# A nanobody against a Pseudoxanthomonas CBS domain protein

The target is a CBS domain protein from Pseudoxanthomonas.

Target sequence: MKVRDVMNPDACVVSLDDTAQQAATLMAENDIASLPVVDEGQLAGVVSDRDIALNVVAEGRSASTSVRDVMTSRAIYCIDDEDVDDVLSRMARLASNRLPVVDHGGKLVGILIRR

Starting nanobody, numbered sequentially: QVQLVETGGGLVQPGGSLRLSCTASGFNVSNYWMTWYRQAPGKQRELVAVINPSGDRTNYTDSVRGRFTISRDNTKNMVYLQMNSLKPEDTAVYYCNVLGDDSWGQGTQVTVSS

Every structure and outcome here is a computed prediction, and none has been checked by experiment.

## CDR1 and the target's Arg115

Does changing the binder's Tyr32 to Trp, in CDR1, cost us anything in binding? No, predicted binding improves. Both rings pack against the target's Arg115, and the binder's Gly100 gains a backbone hydrogen bond to target Arg114. The broader indole may give arginine a better surface to lie on. This variant becomes the parent sequence, on which the next trial builds.

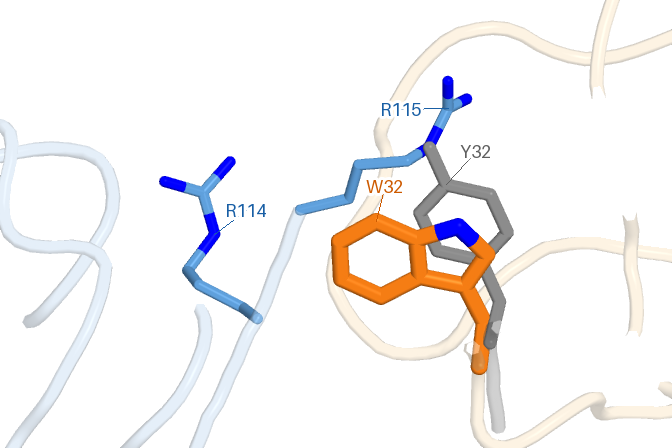
Tyr32 to Trp beside Arg114 and Arg115, with the old side chain gray, the new one orange and target residues blue. Only one of the repeated predictions is pictured each time, with dashes for its possible hydrogen bonds; some don't hold up in repeat predictions, and the text doesn't count them.

## The binder's loops around the target's Val6

Would Arg57 to Gly in CDR2, together with Leu99 to Ile in CDR3, tighten or loosen the grip? Neither, the prediction suggests. Gly57 loses arginine's hydrogen bond to the backbone of target Met7. Ile99 keeps leucine's packing on target Val6 and Leu88 and adds a backbone-to-backbone hydrogen bond with Arg115. A loss and a gain may cancel, and the parent sequence stays.

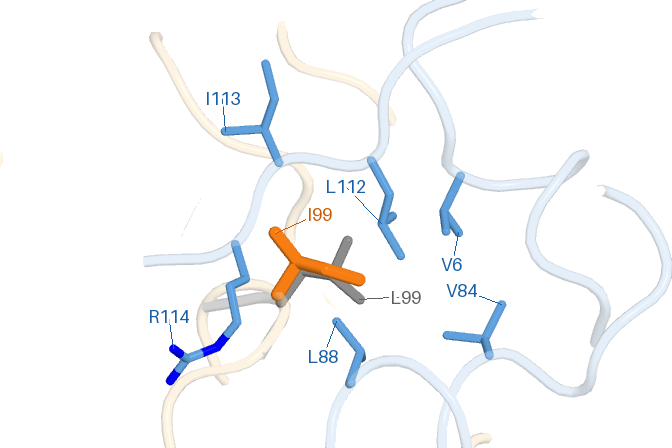
Leu99 to Ile among target Val6, Val84, Leu88 and Leu112.

What is your verdict on Leu99 to Lys: a help, a hindrance or neither? A large hindrance to predicted binding. The binder can no longer be placed with confidence, probably because a charged amine is poorly suited to the hydrophobic Val6 and Leu88.

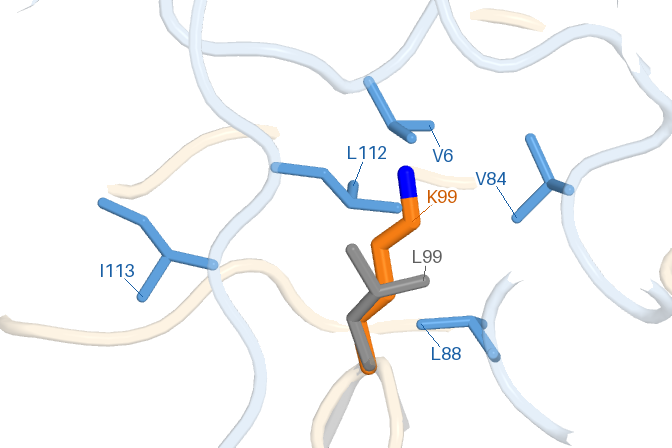
Leu99 to Lys, laid onto the parent's pose near target Val6 and Leu88.

True or false: Trp33 to Phe in CDR1, with Asp101 to Val in CDR3, would cost binding? True, and the predicted loss is large. Phe33 still packs on target Val6, but with a smaller ring. Val101 touches Arg115 without aspartate's salt bridge, and new packing between binder Arg57 and target Pro9 does not compensate. Either substitution could be responsible.

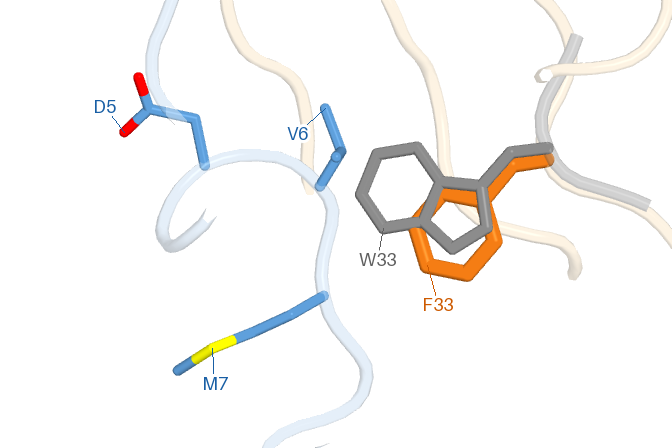
Trp33 to Phe beside target Asp5, Val6 and Met7.

Can you tell whether Leu99 to Trp damages the interface? Yes, predicted binding suffers badly, and no dependable pose emerges. Tryptophan is hydrophobic, but likely too bulky for leucine's place against Val6 and Leu88.

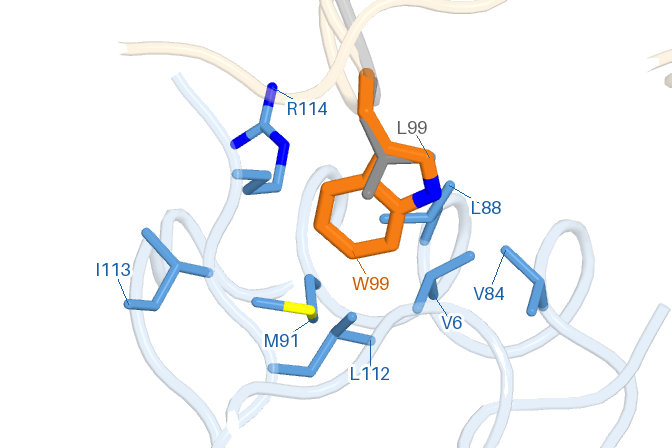
Leu99 to Trp, overlaid on the parent's pose near target Val6, Leu88 and Met91.

How should Leu99 to Ile, on its own, rank against the parent sequence? Above it in predicted binding. Isoleucine preserves the packing on Val6 and Leu88 and again adds the backbone bond with Arg115. This suggests that Arg57 to Gly offset its benefit earlier. Ile99 joins Trp32 in the parent sequence.

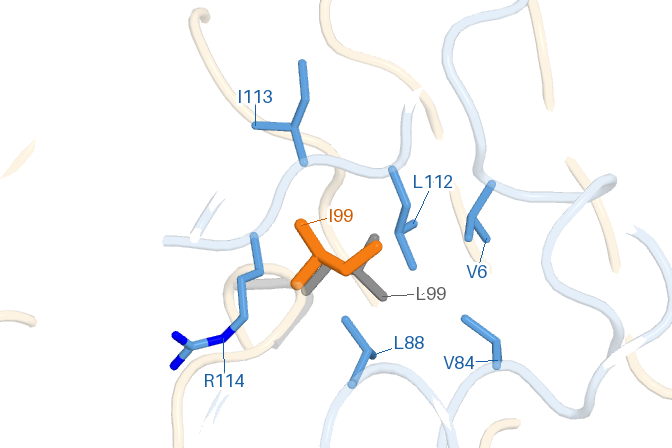
Leu99 to Ile with target Val6, Leu88, Ile113 and Arg114.

Does Arg57 to Lys cost us anything? Yes, predicted binding falls. In this parent, Arg57 packs on target Pro9, whereas lysine finds no lasting contact. The charge is unchanged, so arginine's reach and flat guanidinium group may be what matter.

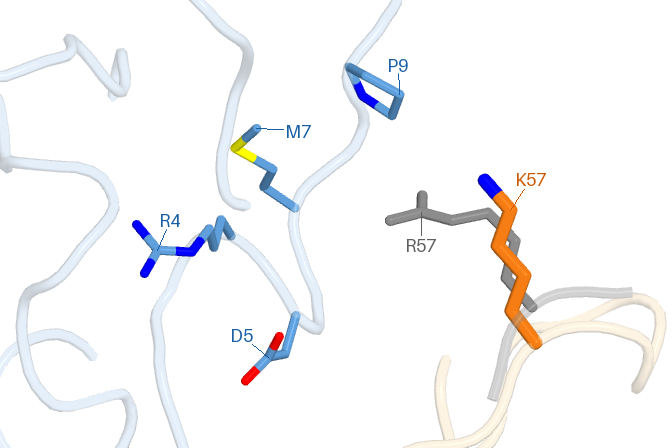
Arg57 to Lys near target Met7 and Pro9.

Would Ile99 to His tighten or loosen the grip? Loosen it greatly, by prediction. Isoleucine's contacts with Val6, Leu88 and Arg115 give way to an uncertain pose. A rigid, polar ring seems a poor match for this hydrophobic patch.

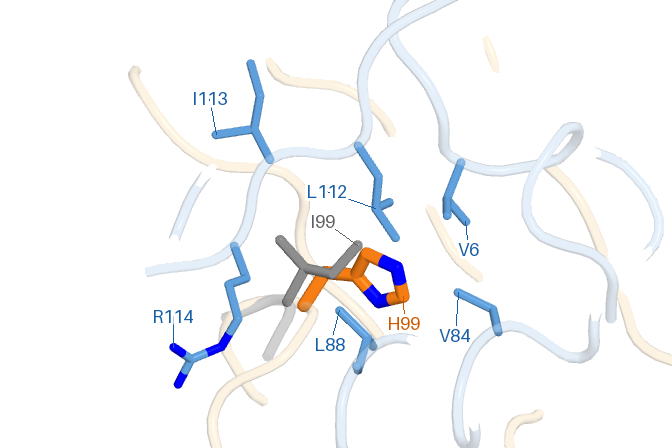
Ile99 to His, placed on the parent's pose near target Val6 and Leu88.

Is Val50 to Ile in CDR2, with Gly100 to His in CDR3, a help, a hindrance or neither? A severe hindrance to modelled binding, leaving no reliable pose. In the parent, Val50 packs on target Met1 and Val6, and Gly100's backbone bonds to Arg114. Both substitutions add bulk, and either might crowd the interface.

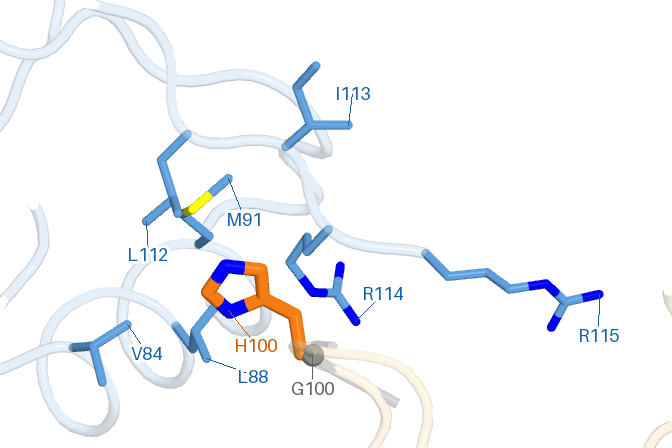
Gly100 to His, laid onto the parent's pose near target Leu88, Met91 and Arg114.

## The binder's contacts at the target's Asp5 and Val6

True or false: Trp33 to Gly would cost binding? True, predicted binding drops sharply and the binder's placement becomes uncertain. Here Trp33 both packs on target Val6 and hydrogen-bonds to its backbone. Glycine has no side chain for either job.

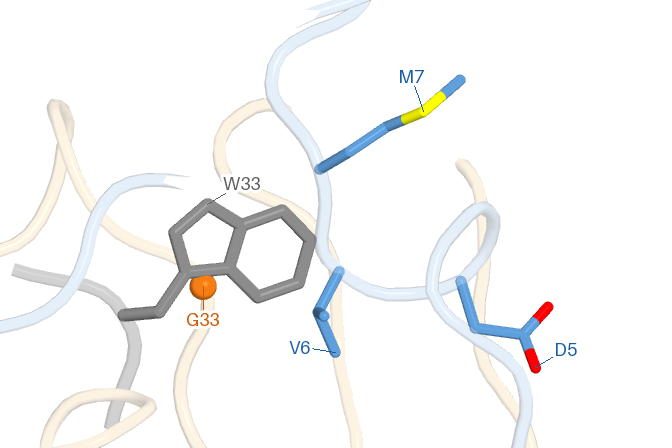
Trp33 to Gly beside target Asp5, Val6 and Met7.

Does Asn59 to His, in CDR2, damage the interface? Yes, binding is expected to weaken. Like asparagine, histidine packs on target Asp5 and hydrogen-bonds to its backbone, and it also reaches Met1. The contacts do not explain this loss.

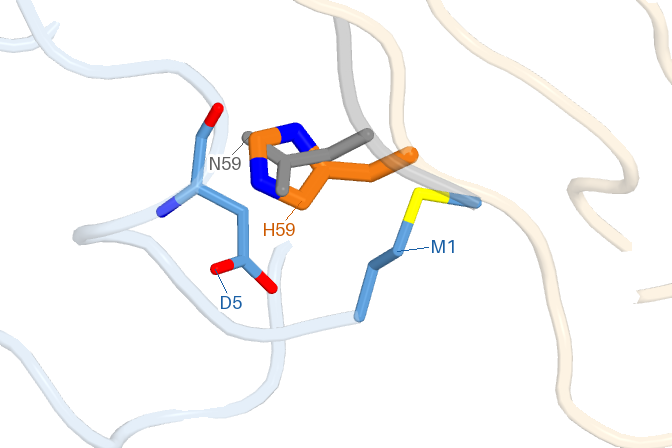
Asn59 to His with target Met1 and Asp5.

Where should Trp33 to Tyr, with Asp101 to His, rank against the parent sequence? Far below it in predicted binding. Tyr33 leaves Val6, instead packing on target Ile113 and making a backbone bond with Arg115, which hints at a shifted binder. Asp101 only grazes Arg115 in this parent, and His101 has no consistent partner. Losing the Val6 contacts is a plausible cause, though the pair cannot be separated.

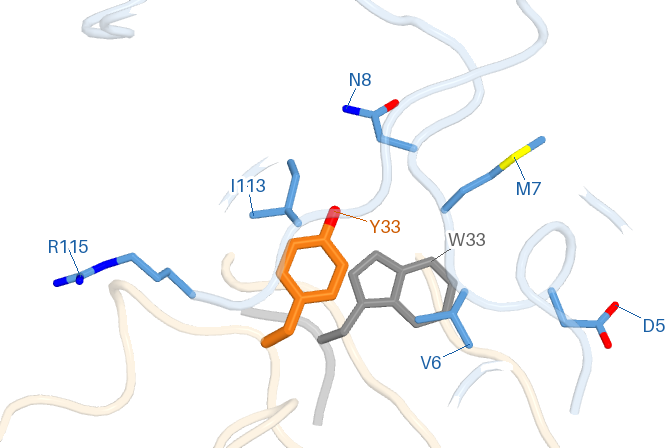
Trp33 to Tyr with target Val6, Ile113 and Arg115.

## CDR3 along the target's Arg114 and Arg115

Do Ile99 to Gly and Gly100 to Pro together cost us anything? Yes, a great deal of predicted binding, with no trustworthy pose. Gly99 removes the side chain that meets Val6 and Leu88. Proline restricts the backbone and lacks an amide hydrogen, just where Gly100 bonds to Arg114. Either could disrupt the loop's fit.

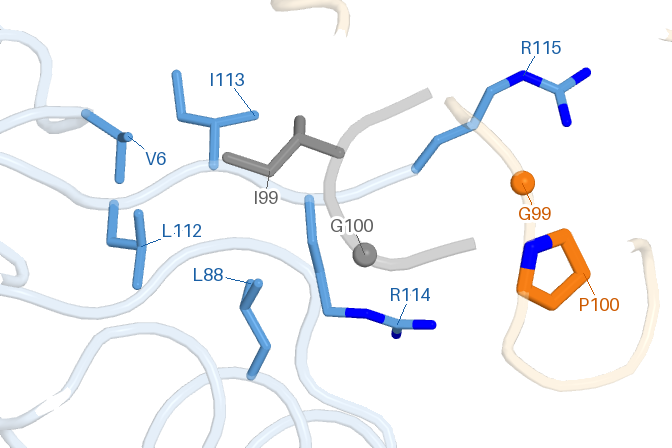
Ile99 to Gly and Gly100 to Pro, overlaid on the parent's pose near target Val6, Leu88 and Arg114.

Would Val98 to Pro, with Ile99 to Leu, tighten or loosen the grip? Tighten it, according to the prediction. Pro98 packs on Arg115 as valine did, Leu99 keeps all of isoleucine's contacts, and binder Asp101 regains its salt bridge with Arg115. Since leucine trailed isoleucine when Val98 was present, proline likely supplies the benefit, perhaps by holding CDR3 in a suitable shape. Both substitutions enter the parent sequence.

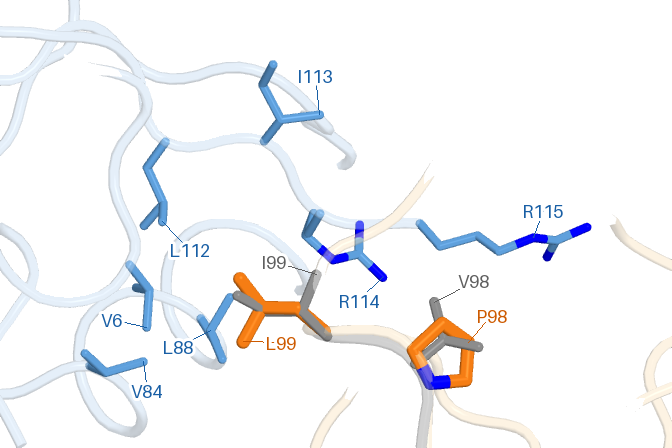
Val98 to Pro and Ile99 to Leu near target Val6, Leu88 and Arg115.

What do you make of Leu99 to Ser: help, hindrance or neither? A major hindrance to predicted binding, and the pose is unresolved. Serine is probably too short and polar to replace leucine against Val6 and Leu88.

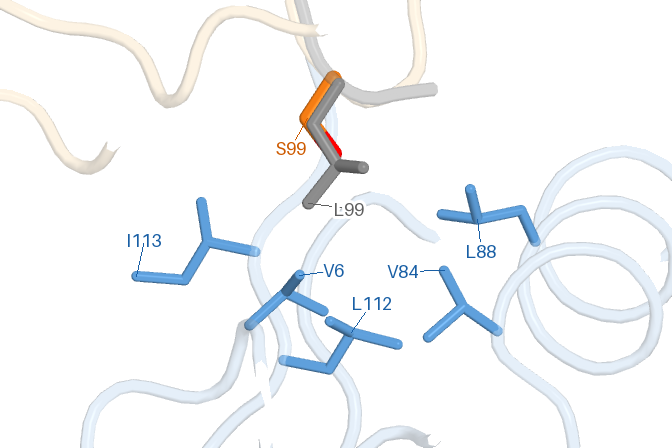
Leu99 to Ser, laid onto the parent's pose near target Val6 and Leu88.

True or false: Gly100 to Gln would cost binding? True, the computed loss is large, again without a convincing pose. Glycine bonds to Arg114 through its backbone, and that approach may need its flexibility or leave no room for a side chain.

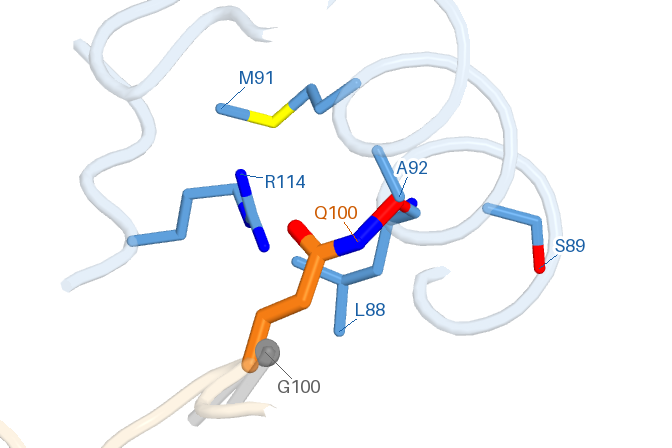
Gly100 to Gln, overlaid on the parent's pose near target Leu88, Met91 and Arg114.

## What the target wants

The best design carries Tyr32 to Trp and Val98 to Pro, with the original leucine back at position 99. Its predicted binding is far better than the starting nanobody's, and its interface is modelled with confidence.

Its sequence: QVQLVETGGGLVQPGGSLRLSCTASGFNVSNWWMTWYRQAPGKQRELVAVINPSGDRTNYTDSVRGRFTISRDNTKNMVYLQMNSLKPEDTAVYYCNPLGDDSWGQGTQVTVSS

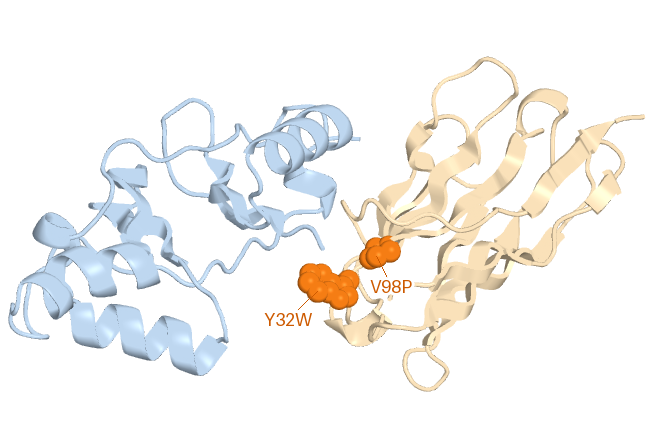
The final complex, with the target pale blue, the binder pale orange and side chains that differ from the start as orange spheres.

The predictions favor a medium-sized aliphatic side chain, leucine or isoleucine, at binder position 99 against target Val6 and Leu88. Charged, polar and bulky aromatic replacements all fare badly there. Next door, they favor Gly100, whose backbone meets Arg114. Around target Arg115, they favor Trp32 and Pro98, with Phe27 packing alongside and Asp101 supplying an opposite charge.

Near the start of the target chain, the preferred binder residues are Trp33 on Val6, Arg57 by Met7 and Pro9, and Asn59 on Asp5. Binder Val50 and framework Leu47 cover Met1, while framework Tyr37 hydrogen-bonds to Asp85, though none of these three is tested alone. Above all, the predictions argue against shrinking Trp33, adding a side chain at position 100, or giving up the hydrophobic fit at position 99.